# Edits to a minibinder against a UspA domain-containing protein

The target is a UspA domain-containing protein from Halobacteriales.

Target sequence: MSDSPAPKHVLVPTDGSPQSERALDFALTFDDARITLLTVIDPVDIDPLTTGYQSPTGVPGMPGYSEEWYEGVRDDAEALHERLRERANDPDRIEGGEIVFGRSARRICAYVADHDVDHVVMGAHGRTGITRVLLGNTAESVVRRSPVNVTVIR

Starting binder: SEYEEQLERLAEVDDEEEKDEVFEKLLEELDLEELKRAAEFWYEEERKIVRKLEGEIDFSDEEDREWLAEFIVKASRYGAIILERLEAAQ

Predicted structure:
């Protein structure tokens, strides 16, 4: 058996970026691996001026932090996970979808430590990253901190 | 309406300085009472989120401190825009 056996449980952090979708496609090429999707709601990465999430000002449509902001971002992540399952060639291998709050790299590594994940497949950049640099901040931190192998998709 | 036009523009803008300008124009459509509520709620909600984020970090970890500082700077920038409009409206 090799020092790096074939993955059996792959974590795929997802944020709706093209790179995260390619990361899922790559993870699905591992035979018999189960896939868990993880979306981290990181308020640094999510603009409070995103329209459609109302501030607590009582002015309809005005953006800002709020319970509606948080619930909307969570609902968007749930919808993303549903869309990814619907388009997958083997959706039964996508066994879970986790949506958590916090700093993306920390939550990714915490999930790995707390569960039987043996591989991480993730995009090099998130939704707003510039692809000509090698790694965005989250991917760089995960590669540095992960207790398991990490595949980064460009 | 002018308010709705600014909301639509805000959804289209990616540039941070331009986004600030559109947000300023959106706030110009608010009356004094609405601006007071916006200022009060912005800082109240910012404090709530900061408390959540403090629970997610290790203060001895530089990356964690930088993450929290980045959020505070971002939220304070928008709060300052609201306060500037409130002062101008008075």
């Amino acid at each position: 058996m090799s020092d790096s056996p074939a993955p059996k449980h792959v974590l795929v952090p997802t944020d709706g970026s093209p790179q995260s979708e390619r990361a899922l496609d790559f993870a699905l090429t591992f035979d018999d691996a189960r896939i868990t999707l993880l979306t981290v709601i990181d308020p640094v990465d999510i603009d409070p001026l995103t329209t459609g999430y109302q501030s607590p000002t009582g002015v309809p449509g005005m953006p800002g932090y709020s319970e509606e902001w948080y619930e909307g971002v969570r609902d968007d992540a749930e919808a993303l996970h549903e869309r990814l399952r619907e388009r997958a060639n083997d959706p039964d291998r996508i066994e879970g979808g986790e949506i958590v709050f916090g700093r993306s790299a920390r939550r990714i590594c915490a999930y790995v430590a707390d569960h039987d994940v043996d591989h991480v497949v993730m995009g090099a950049h998130g939704r707003t990253g510039i692809t000509r640099v090698l790694l965005g901040n989250t991917a760089e931190s995960v590669v540095r901190r992960s207790p398991v192998n990490v595949t980064v998709i460009r | 309406s002018e308010y709705e036009e600014q909301l639509e523009r805000l959804a289209e803008v990616d540039d941070e300085e331009e986004k600030d300008e559109v947000f300023e124009k959106l706030l110009e459509e608010l009356d004094l009472e609405e601006l007071k509520r916006a200022a009060e709620f912005w800082y109240e909600e910012e404090r709530k989120i900061v408390r959540k984020l403090e629970g997610e970090i290790d203060f001895s970890d530089e990356e964690d401190r930088e993450w929290l500082a980045e959020f505070i700077v971002k939220a304070s920038r928008y709060g300052a825009i609201i306060l500037e409009r409130l002062e101008a409206a008075q």

Every structure and every effect on binding described here comes from computation, not from experiment.

## Round 1: L30K + E63Q

With L30K + E63Q, predicted affinity falls sharply. In the starting design, the binder's loop residue Leu30 rests against target Val59, while Glu63 on helix 4 forms salt bridges with target Arg103, Arg144 and Arg145. The variant cannot be placed reliably on the target. Charging a hydrophobic contact and neutralizing an acid among arginines are both plausible causes. The starting design remains the baseline.

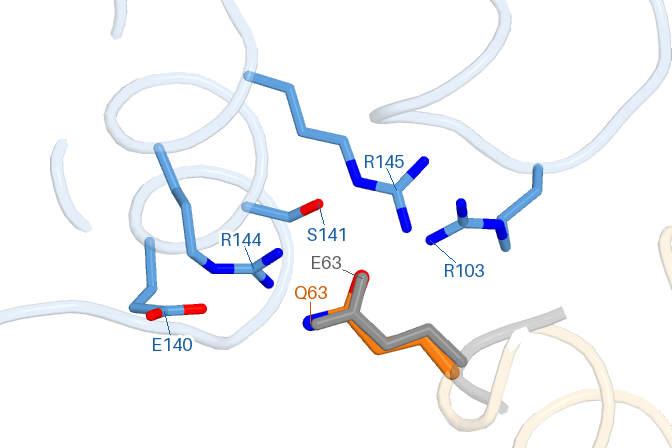
E63Q, overlaid on the earlier pose, is shown near target Arg103, Arg144 and Arg145, with the old side chain gray, the new one orange and target residues blue. In every panel, a dashed line is a polar contact in that particular model; some don't hold up in repeat predictions, and the text doesn't count them.

## Round 2: L10W + F41V + W42F

The predicted effect of L10W + F41V + W42F is positive. On helix 1, Trp10 keeps the leucine's contact with target Pro63 and exchanges Leu49 and Thr51 for Asp47 and Pro48. On helix 3, Val41 retains target Pro56 and Thr57, while Phe42 leaves the tryptophan's site around Pro48 and Tyr65 for Thr57. A broad indole may suit this proline-rich loop surface, although no edit is isolated. All three enter the baseline.

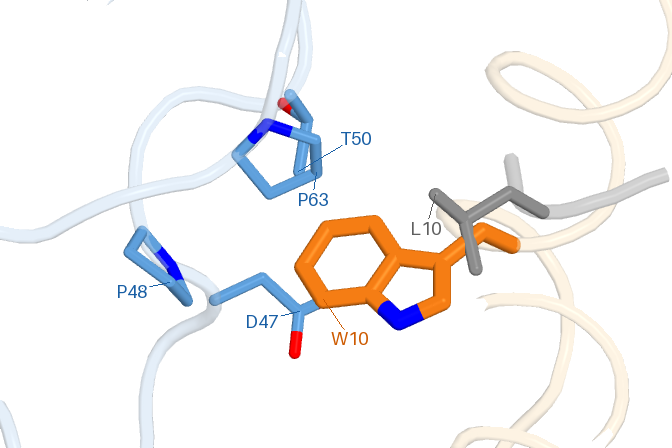
L10W is shown with target Asp47, Pro48, Thr50 and Pro63, the old binder overlaid on the new pose.

## Round 3: L7S + V41A + E70L

L7S + V41A + E70L leaves predicted affinity essentially unchanged. Leu7 on helix 1 lies against target Gly61 and Pro63, whereas serine only grazes Thr51 and Gly61. Ala41 keeps target Thr57 but loses Pro56. On helix 4, Leu70 gives up the glutamate's salt bridge to target Arg103 and most of its contact with Val44. These interactions appear dispensable here, but the edits are not kept.

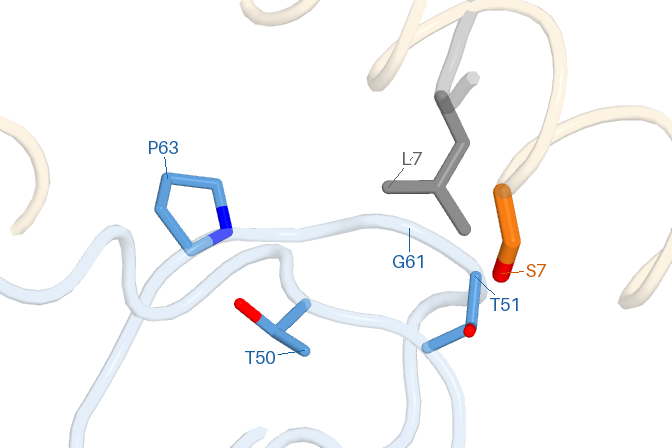
L7S is shown with target Thr50, Thr51, Gly61 and Pro63.

## Round 4: R37H + V41I + F71Y

R37H + V41I + F71Y ranks much worse. In the baseline, the binder's Arg37 only brushes target Thr57, Val41 meets Pro56 and Thr57, and Phe71 on helix 4 sits against Pro43 and Tyr65. No dependable complex emerges for the variant. An added hydroxyl may fit poorly at the hydrophobic site of Phe71, but the other edits cannot be excluded. The baseline stands.

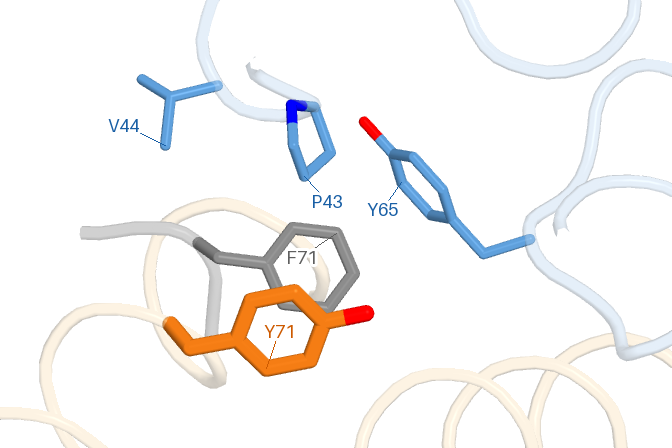
F71Y, overlaid on the earlier pose, is shown with target Pro43, Val44 and Tyr65.

## Round 5: E45R + E70Y + K74R

E45R + E70Y + K74R is expected to reduce affinity greatly. The binder's Glu45, on helix 3, hydrogen-bonds to the backbone of target Glu67, and Glu70 pairs with target Arg103. Lys74 on helix 4 donates hydrogen bonds to the backbone of target Pro43, Val44 and Ile46. The new binding mode is uncertain, but a broad guanidinium might not fit where lysine's compact amine does. None of the edits is retained.

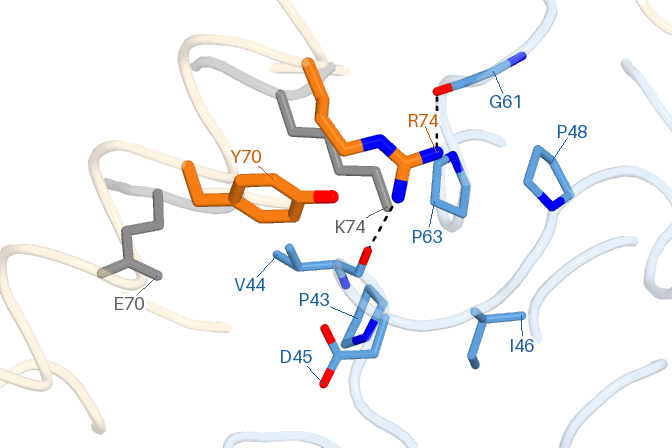
K74R and E70Y are shown with target Pro43, Val44, Asp45, Ile46 and Pro48.

## Round 6: K48R + F71M + A75H

Predicted affinity drops steeply with K48R + F71M + A75H. Beforehand, the binder's Lys48 on helix 3 touches target Glu67, and both Phe71 and Ala75 on helix 4 contact target Tyr65. The variant has no trustworthy pose. Losing a ring at position 71 while enlarging position 75 could spoil the fit around that tyrosine. The baseline is unchanged.

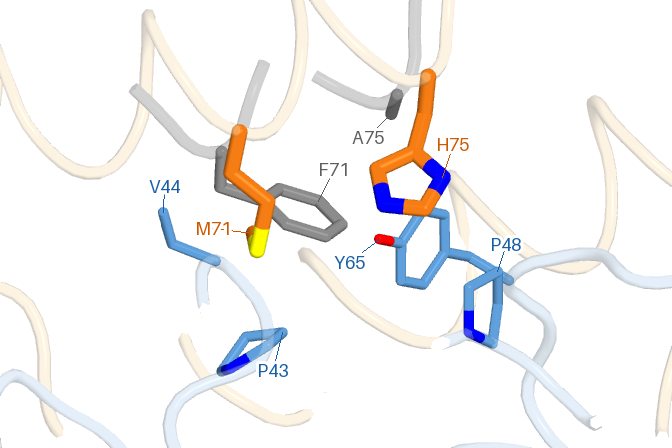
F71M and A75H, overlaid on the earlier pose, are shown with target Pro43, Val44, Pro48 and Tyr65.

## Round 7: L27F + E56N + E70L

For L27F + E56N + E70L, the predicted effect is strongly negative. In the baseline, Leu27 on helix 2 skims target Met62, while Glu56 on helix 3 hydrogen-bonds to target Tyr70 and lies against Phe101. The variant's placement is unresolved. Because E70L was tolerated in round 3, suspicion falls more on the bulkier Phe27 or the shorter, neutral Asn56. The edits are discarded.

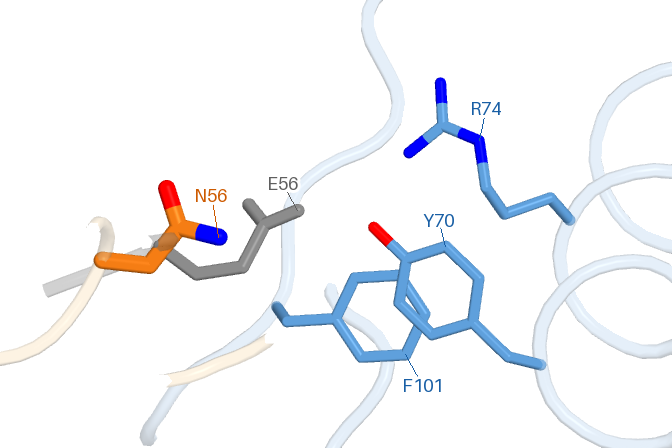
E56N, overlaid on the earlier pose, is shown with target Tyr70, Arg74 and Phe101.

## Round 8: E34Q + A88E

E34Q + A88E is expected to enhance affinity. Glu34 on helix 3 has no persistent target partner in the baseline, and glutamine makes only glancing contact with target Val59. Position 88, near the end of helix 4, stays clear of the interface as either residue. The contacts do not explain the gain. Both edits are carried forward.

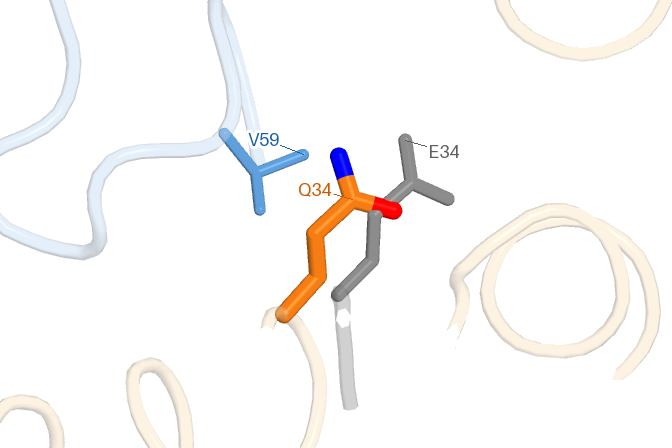
E34Q is shown with target Val59.

## Round 9: Y3K + D64E

Y3K + D64E ranks far worse. Tyr3 on helix 1 covers target Val59 and hydrogen-bonds to the Pro60 backbone; lysine instead bonds to Gln54. The binder's Leu7 also loses target Gly61 and Pro63. On helix 4, Glu64 keeps the aspartate's salt bridge to target Arg106 and adds Arg107. A loosened helix 1 is therefore the likelier cause, though this is not tested separately. The baseline holds.

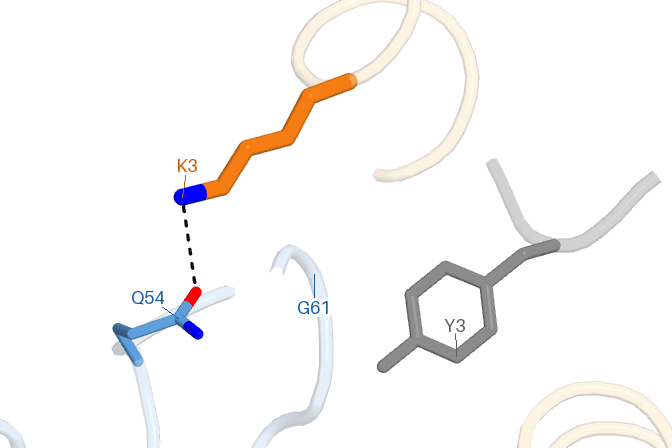
Y3K is shown with target Gln54 and Gly61, the old binder overlaid on the new pose.

## Round 10: E24R + V41Y

Predicted affinity rises with E24R + V41Y. Position 24, on helix 2, has no lasting target contact before or after. Tyr41 trades the valine's contacts with target Pro56 and Thr57 for Tyr53, and the binder's Phe42 gains target Met62. Contact between aromatic rings may account for the improvement, although an indirect effect of the charge reversal remains possible. The pair joins the baseline.

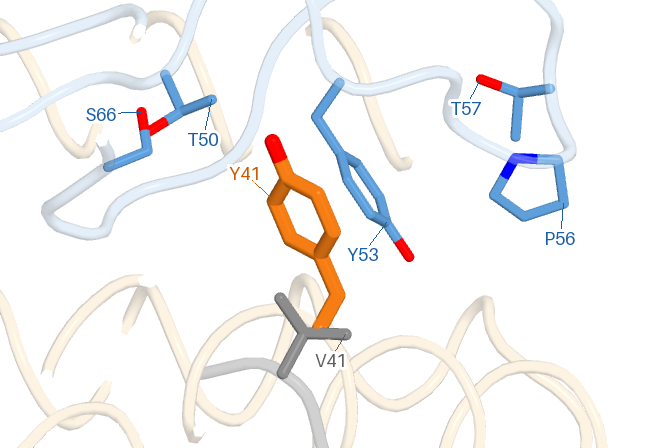
V41Y is shown with target Thr50, Tyr53, Pro56, Thr57 and Ser66.

## Round 11: L30M + D61N

L30M + D61N has a large negative predicted effect. Both positions lie in binder loops: Leu30 lightly touches target Met62, and Asp61 forms a salt bridge with target Arg106. The variant yields no credible docked structure. As in round 1, an acid facing the arginines becomes an amide, suggesting that charge matters, but both rounds also replace Leu30. Neither edit is kept.

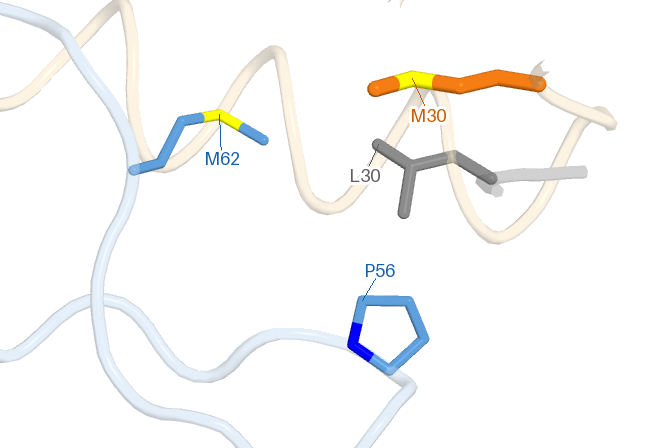
L30M, overlaid on the earlier pose, is shown with target Pro56 and Met62.

## Round 12: E4L + Q34E

E4L + Q34E ranks about level with the baseline. On helix 1, Leu4 reaches target Val59, where glutamate had no regular partner, and the restored Glu34 meets target Pro56 more fully than glutamine does. Meanwhile, the binder's Phe42 loses target Gly64 and Ile49 loses target Glu67. Gains and losses may cancel, and Gln34 does not appear essential. The baseline stays.

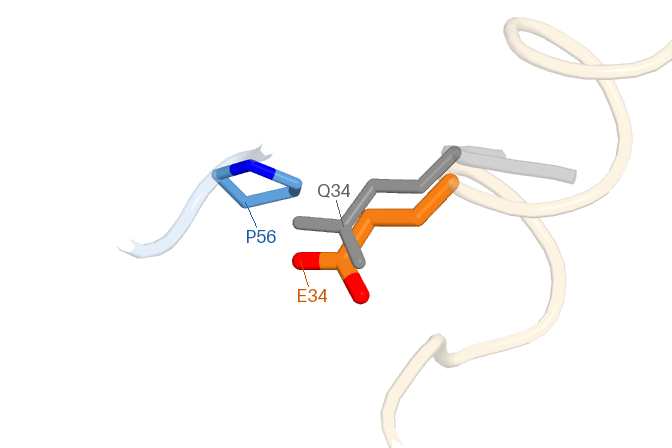
Q34E is shown with target Pro56.

## Round 13: E4D + A38G + K52H

With E4D + A38G + K52H, predicted affinity falls substantially. Position 4 remains unengaged, and position 38 touches the target only lightly either way. Lys52 on helix 3 forms a salt bridge with target Glu67; histidine keeps the neighboring Tyr70 contact but offers Glu67 a hydrogen bond instead. The binder's Lys48 also loses its bridge to Glu67. Weaker charge pairing may be responsible, as may glycine destabilizing helix 3. The edits are dropped.

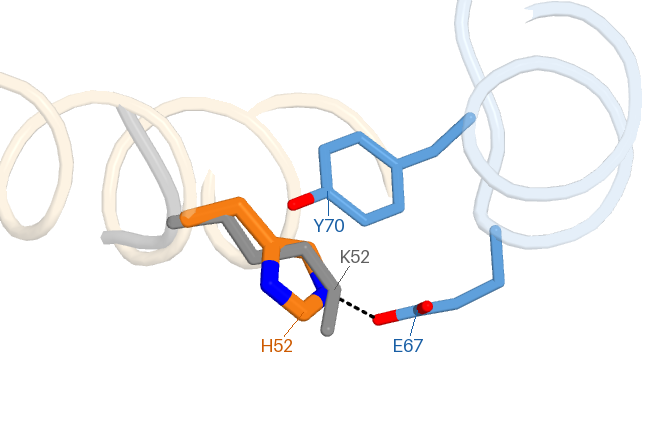
K52H is shown with target Glu67 and Tyr70.

## Round 14: F23D + L26Y

F23D + L26Y is expected to reduce affinity severely. On helix 2, Phe23 nestles against target Met62 and Pro63, which Leu26 only brushes. The modelled variant is too uncertain to read contacts from. A carboxylate is probably a poor partner for this nonpolar patch, and the larger tyrosine may add crowding. The baseline is retained.

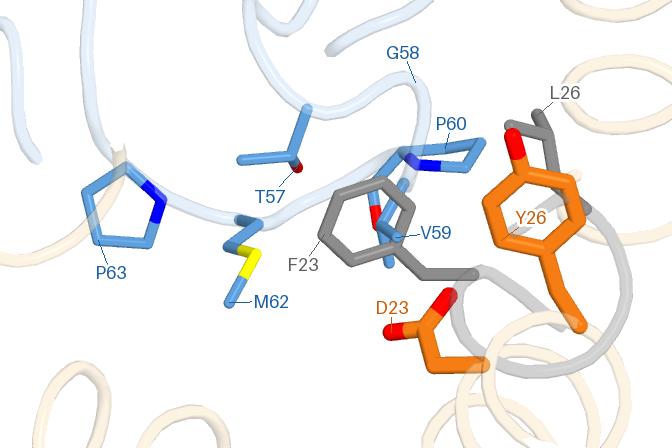
F23D and L26Y are shown with target Val59, Pro60, Met62 and Pro63.

## Round 15: E56M + E63W

The predicted effect of E56M + E63W is markedly negative. Met56 contacts target Tyr70 and Phe101 but lacks the glutamate's hydrogen bonds to Phe101 and Arg107. Trp63 lies against target Arg106 and Arg145, without the former salt bridge to Arg145. Nonpolar contact seems unable to replace these polar interactions, consistent with rounds 1 and 7. Neither edit is adopted.

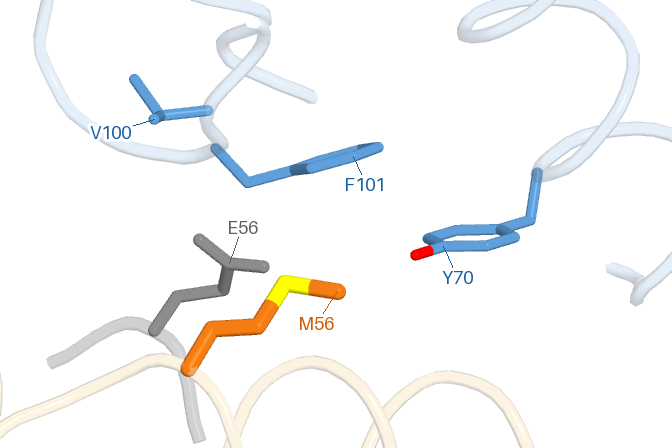
E56M is shown with target Tyr70, Val100 and Phe101.

## The resulting design and the target's preferences

The best design is the baseline from round 10, which differs from the start by L10W + E24R + E34Q + F41Y + W42F + A88E. It ranks far better than the start, and its interface is predicted with confidence.

Final binder: SEYEEQLERWAEVDDEEEKDEVFRKLLEELDLEQLKRAAEYFYEEERKIVRKLEGEIDFSDEEDREWLAEFIVKASRYGAIILERLEEAQ

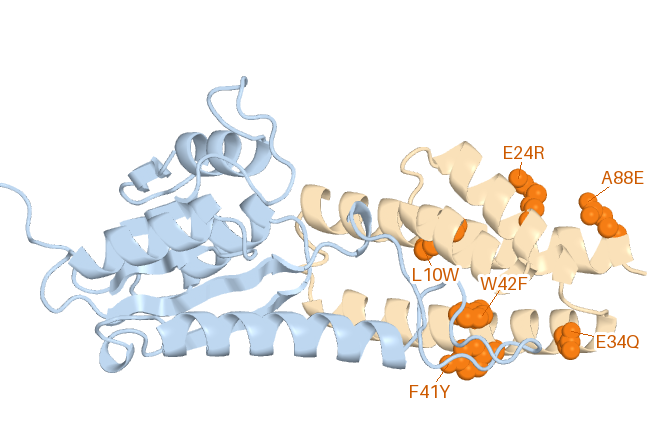
The final complex is shown with the target pale blue, the binder pale orange and the side chains that differ from the start as orange spheres.

Because edits always came in groups, single-position preferences are inferences. Along the target's long loop, the predictions favor aromatic binder residues: Tyr3 against Val59, Trp10 against Pro48 and Pro63, Phe23 against Met62 and Pro63, and Tyr41 and Phe42 against Tyr53. Around target Tyr65, they favor keeping the binder's Phe71 and small Ala75, with Lys74 bonding to the nearby target backbone. The binder's Ile49, Leu53, Trp67 and Tyr78 also line the interface but remain untested.

Elsewhere, the predictions favor complementary polar groups: binder acids at 61, 63 and 64 facing target Arg106, Arg107 and Arg145, binder lysines at 48 and 52 facing target Glu67, and Glu56 bonding to the backbone of target Phe101. Binder positions 4, 7, 34 and 70 appear more permissive. The edits to avoid, on these predictions, are those that remove the acids at 56, 61 or 63, weaken the pairing with target Glu67, put charge in place of the rings at 3 and 23, or disturb the fit around target Tyr65.